The target is small ribosomal subunit protein bS6 from Chloroflexota.

Target sequence: MKRAYEVVVVVRLDLDEATINNTIDQIRGWIEADGGEVQKIDRWGRRKLAYEIKKQREGYYVLYDSLIESRNLGELERNLNLNQNLLRYLVVRKDE

Starting nanobody, numbered sequentially along the chain: EVQLVESGGGLVQAGGSLRLSCVASGITVEYSALAWYRQPPGNERDWVATILFELTYYADSVKGRFTVSRDNAKNTLYLQMNSLEPEDTATYYCWDYWDKIWGQGTLVTVSS

Here is the predicted structure of the unmutated complex.
């Protein structure tokens, strides 16, 4: 059963725009590869971090409004952890 | 070091209101992903509300009654709880998603 999640990723700003765009598309592909559905991608762009990460005080925020089966979150998070272009990520439930 | 300290809990009559506070240090609440959870007596912690920048989400059981907000100048997260019911009785915790840190909790008791 799919549930609504907000997948939030923070992409490094020390990358060129093409690399940022490719990263955004790659993450969409990971969500959808296991039968998930990306309903909306919201590019919030450059925003400050709560503290410095990898010598950066800002990151490029992208939010994926998604439907994902909870059993598939582990694989998604594994892929996100391995992506060197991300400063941070989190997966937040949007409903009960 | 990140620390979260909740306060504002207490005893309140059904139908009443309370505002909980979570004072943060070591992070900037304005840029943080934060949440309120609650743990009813003898039960597990349940999600209540989440805030990240302008984004807010609420559990169905509290929608329309609770409001999460923050005061960036005071580096403080708030939970305004209205129309309280006995089922809202719990220890309320703030949660930092990025750092995976809990506060110590503040007890809310709603009497009928």

Every structure and every effect on binding described here is a computational prediction, not a measurement.

## Variant 1: D99->S

In the binder's CDR3, D99 hydrogen-bonds to the target's Y51 and packs against it. For D99->S, predicted binding is lower. Serine hardly reaches Y51, and although the binder's W98 picks up contacts with that residue, they apparently do not replace the aspartate's.

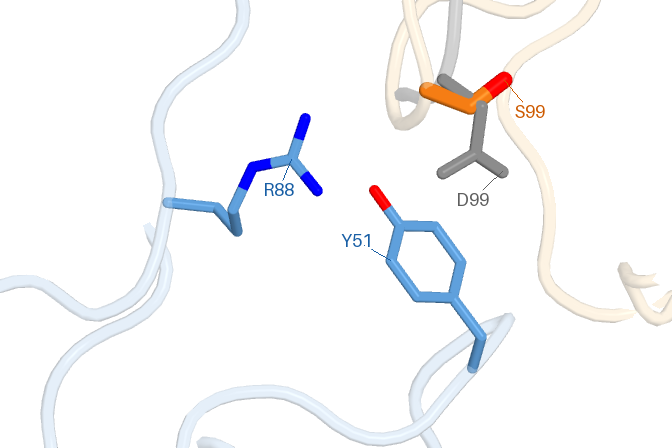
D99->S beside target Y51 and R88, with the old side chain gray, the new one orange and target residues blue. Dashes in these pictures mark polar contacts in a single prediction; a bond that most other predictions lack is treated as absent in the text.

## Variant 2: I27->L

I27, in CDR1, also rests against target Y51. Checked in silico, I27->L looks like a wash. Leucine keeps the contact, suggesting that the ring accepts either branching pattern. The starting design remains the current lead.

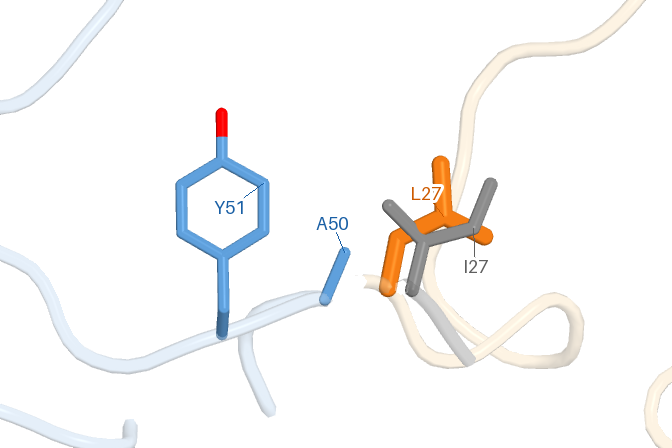
I27->L with target A50 and Y51.

## Variant 3: L55->T

L55, in CDR2, packs against target W44. As for L55->T, the binder is predicted to end up binding worse. Threonine still touches W44, but the binder's neighboring E54 no longer does. A smaller, more polar side chain probably covers the indole less well.

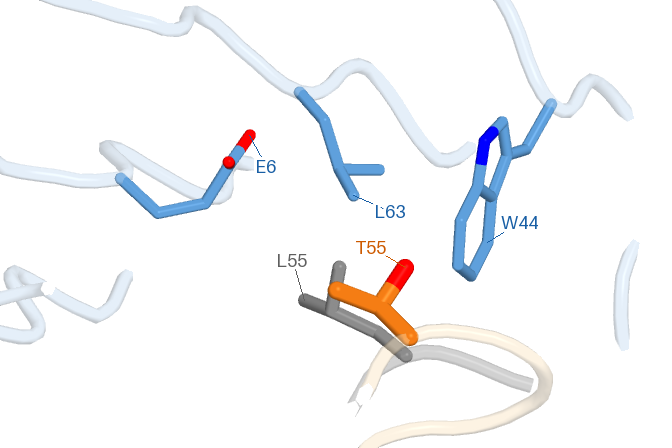
L55->T with target E6, W44 and L63.

## Variant 4: T28->Y

CDR1's T28 only grazes target A50. If T28->Y goes ahead, the current lead is expected to be roughly matched as a binder. Tyrosine also just brushes A50, so its extra bulk seems to find no use, and the mutation is not kept.

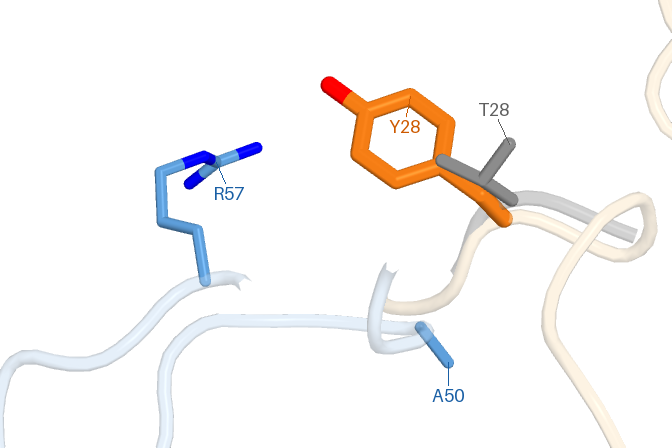
T28->Y with target A50 and R57.

## Variant 5: W98->V

W98, in CDR3, lies across target V10, R88, Y89 and L90, and makes a backbone hydrogen bond to R88. When the binder is modified by W98->V, its predicted affinity falls. Valine retains only the packing on R88 and L90. This stretch of the target's strands likely needs a broad side chain to span it.

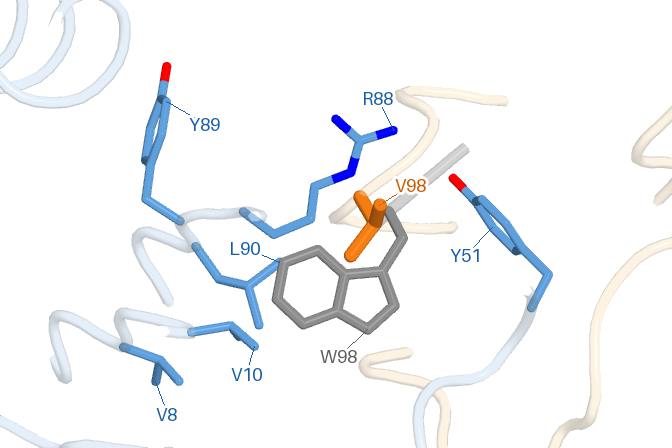
W98->V with target V8, V10, Y51, R88, Y89 and L90.

## Variant 6: Y31->D/D99->N

CDR1's Y31 packs along target K48, L49 and A50, while D99 bonds to target Y51. For Y31->D/D99->N, computed binding is lower. D31 touches only A50, N99 scarcely meets Y51, and the binder's I27 loses Y51 too. The hold on this target loop appears to loosen, though either mutation could be responsible.

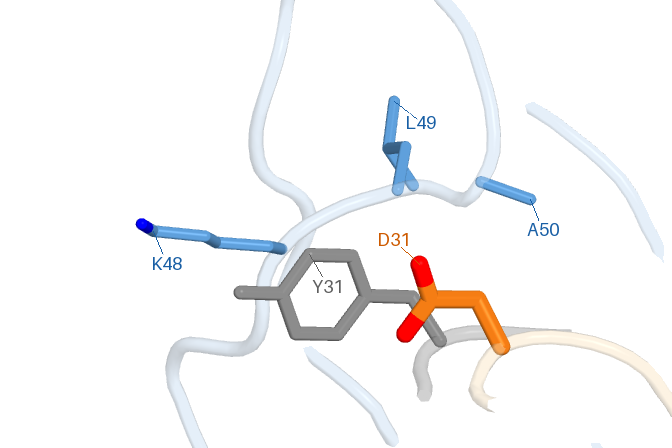
Y31->D with target K48, L49 and A50.

## Variant 7: Y31->R

Here Y31, lying along target K48 to A50, is replaced alone. Modelled in silico, Y31->R looks like a downgrade. Arginine preserves the packing but brings a positive charge close to K48, where repulsion is plausible. Elsewhere, binder A59 gains target E96, while L52 and W98 lose target V8 and V10, respectively.

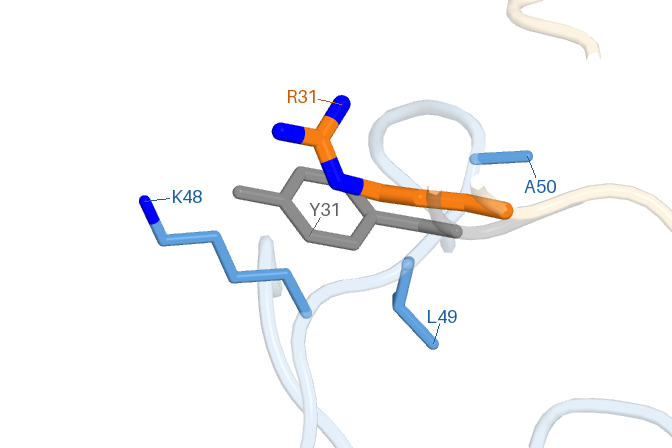
Y31->R with target K48, L49 and A50.

## Variant 8: L52->I/F53->S

In CDR2, L52 contacts target V8, and F53 sits against target W44, R47 and Y61. With L52->I/F53->S, the binder is expected to bind worse. Both new residues pack only on W44, which the binder's E54 stops touching. Lost coverage of V8, R47 and Y61 is a likely cause, but the two mutations cannot be judged separately.

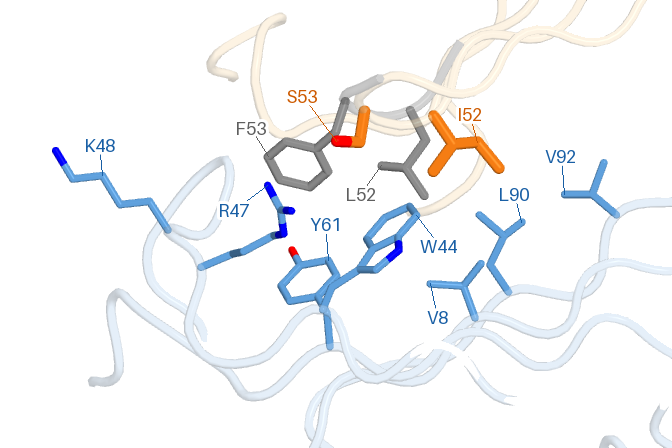
L52->I/F53->S with target V8, W44, R47, K48, Y61, L90 and V92.

## Variant 9: A33->K

A33, in CDR1, makes only marginal contact with target L90. If A33->K goes ahead, the current lead is predicted to be by far the better binder. The variant cannot be placed reliably on the target, so its contacts are unknown. There may be no room for a long, charged side chain near this hydrophobic surface.

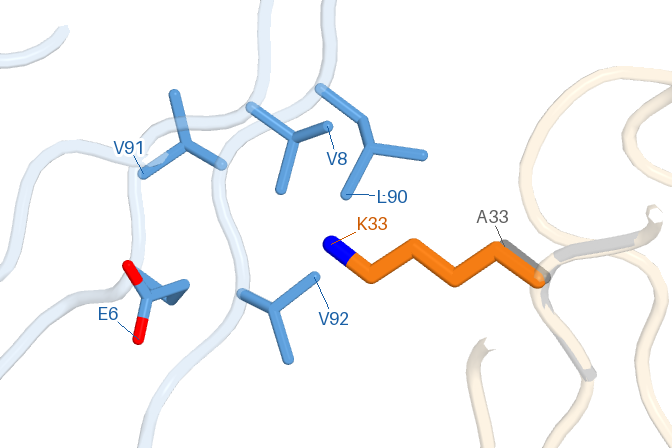
A33->K laid onto the earlier design's pose, with target E6, V8, L90, V91 and V92.

## Variant 10: F53->Y/Y97->D

F53 contacts target W44, R47 and Y61, and CDR3's Y97 covers target L90 and V92. Through F53->Y/Y97->D, modelled affinity falls. Y53 keeps its partners and adds a hydrogen bond to the backbone of target K48, while D97 retains only L90. Binder Y57 gains V92, but the contacts with target V8 and V10 disappear. A carboxylate beside leucine may be costly, though neither mutation is isolated.

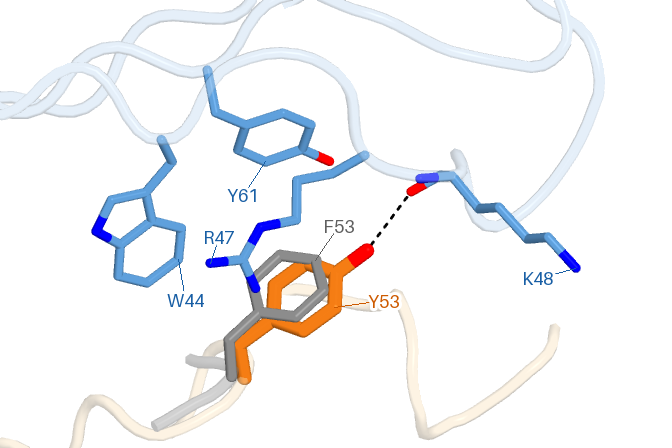
F53->Y with target W44, R47, K48 and Y61.

## Variant 11: Y31->M

This variant returns to Y31 and its packing on target K48, L49 and A50. For Y31->M, predicted binding is lower. Methionine reaches only A50. Binder I27 also loses target Y51, and E54 loses both target W44 and its salt bridge to R47. Hydrophobicity alone seems a poor substitute for tyrosine's flat ring.

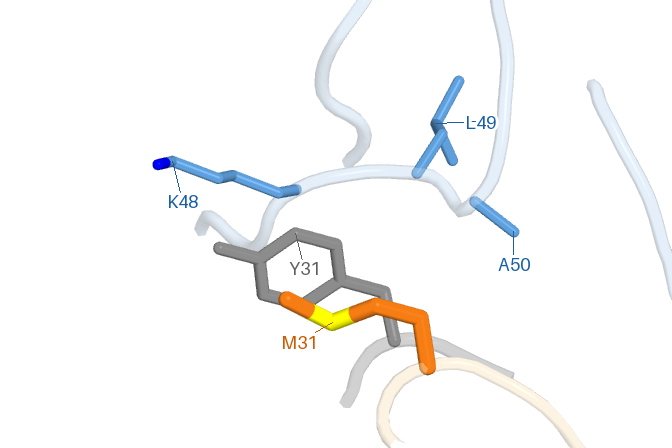
Y31->M with target K48, L49 and A50.

## Variant 12: Y57->K

Y57, in CDR2, hydrogen-bonds to target E6 and packs on K94. Checked in silico, Y57->K looks like a major upgrade. Lysine forms a salt bridge with E6 and hydrogen-bonds to the backbone of target R93, K94 and E96. Its amine probably suits this cluster of oxygen atoms better than a neutral hydroxyl does.

Binder Y97 also gains a hydrogen bond to the E96 backbone and W98 reaches target V8, although E54 leaves W44. This variant becomes the current lead.

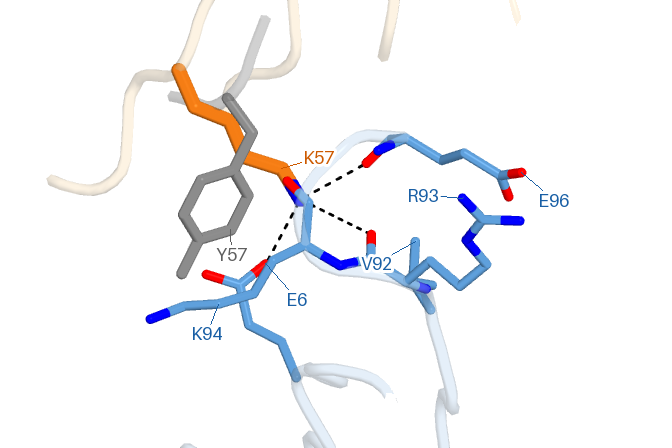
Y57->K with target E6, V92, R93, K94 and E96.

## Variant 13: L52->F

In the current lead, L52 touches target V8 and W44. As for L52->F, the binder is predicted to end up binding better. Phenylalanine keeps both contacts and extends to target Y61, likely filling this aromatic-lined patch more fully. Binder K57 gives up its bond to the R93 backbone. The mutation joins K57 in the current lead.

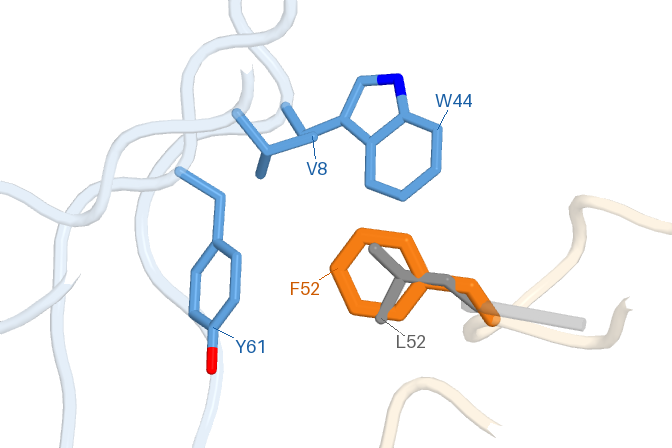
L52->F with target V8, W44 and Y61.

## Variant 14: Y31->S/F53->Y

Y31 lines target K48 to A50, and F53 meets target W44, R47 and Y61. If Y31->S/F53->Y goes ahead, the current lead is expected to remain much the stronger binder. S31 keeps only A50, while Y53 bonds to the K48 backbone but loses Y61. The result fits the earlier losses at position 31, although the added hydroxyl at 53 may contribute.

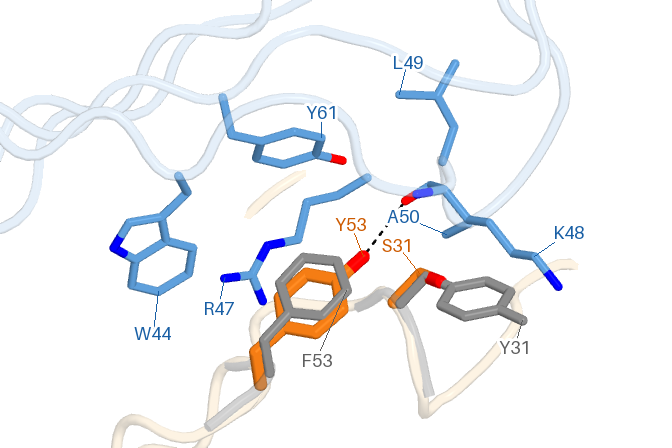
Y31->S/F53->Y with target W44, R47, K48, L49, A50 and Y61.

## Variant 15: F52->A

F52 sits against target V8, W44 and Y61. When the binder is modified by F52->A, its predicted affinity drops sharply. No trustworthy model of the complex emerges. A methyl group presumably leaves empty the space that leucine partly fills and phenylalanine fills better.

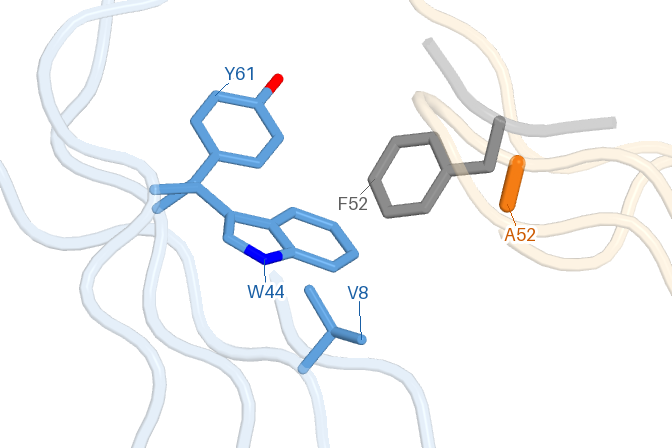
F52->A with target V8, W44 and Y61.

## Variant 16: F53->L

Next door, F53 packs on target W44, R47 and Y61. For F53->L, computed binding is much lower. Leucine holds W44 and Y61 but not R47, and binder Y31 loses target A50. An aromatic face can lie favorably against arginine, which may explain why an aliphatic replacement falls short.

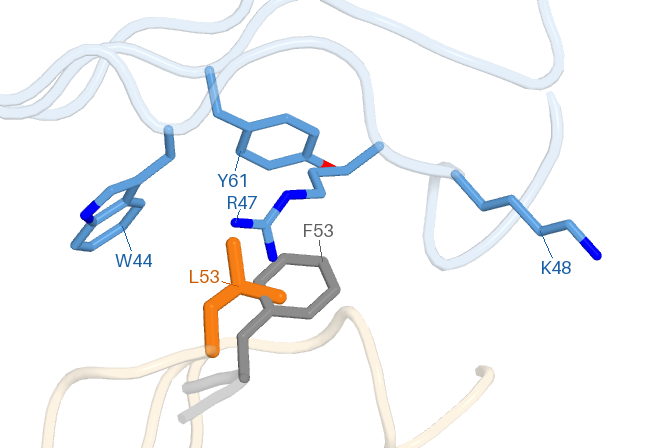
F53->L with target W44, R47, K48 and Y61.

## Variant 17: I27->A/Y97->K

I27 now touches target A50 and Y51, and Y97 packs on target L90 and V92. Modelled in silico, I27->A/Y97->K looks like an upgrade. A27 keeps Y51, which the binder's framework residue V2 now also reaches. K97 packs on L90 and hydrogen-bonds to the backbone of target E96.

Alanine may make room for V2, and lysine may suit the target's acidic tail, but neither mutation can be credited alone. Both are carried forward.

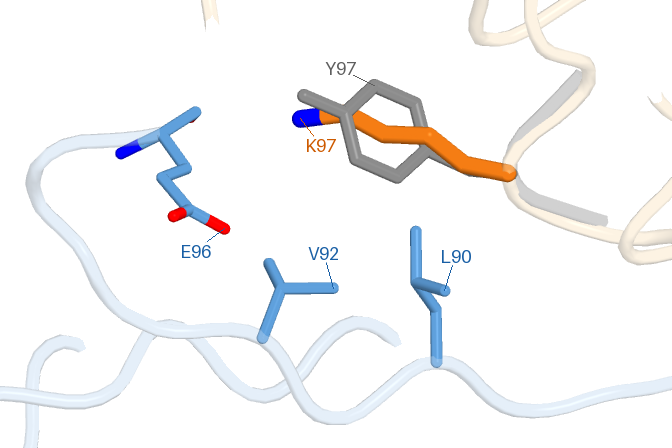
Y97->K with target L90, V92 and E96.

## What the target wants

The best design overall carries I27->A/L52->F/Y57->K/Y97->K. Its interface is modelled with confidence, and it is predicted to bind far better than the starting nanobody.

Final sequence: EVQLVESGGGLVQAGGSLRLSCVASGATVEYSALAWYRQPPGNERDWVATIFFELTKYADSVKGRFTVSRDNAKNTLYLQMNSLEPEDTATYYCWDKWDKIWGQGTLVTVSS

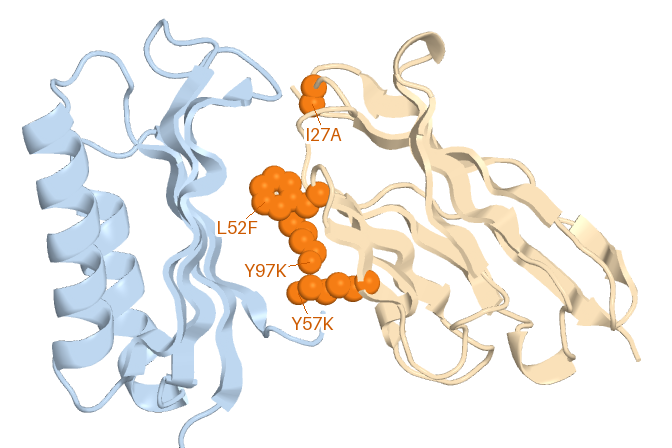
The final complex, with the target pale blue, the binder pale orange and side chains that differ from the start as orange spheres.

The predictions favor large rings over the target's strands and adjoining loop: phenylalanines at binder positions 52 and 53 around target W44 and Y61, tryptophan at 98 across V8, V10 and R88 to L90, and tyrosine at 31 along K48 to A50. Leucine is preferred to threonine at 55.

Among charged residues, they favor lysine at 57, facing target E6 and the C-terminal backbone, and aspartate at 99, which bonds to target Y51 and finally also forms a salt bridge with R88. Binder E54 pairs with target R47. Lysine at 97 is supported only together with alanine at 27.

Positions 27 and 28 appear more tolerant. The predictions argue against shrinking the key aromatic side chains, placing positive charge beside target K48, or putting a long, charged residue at binder position 33.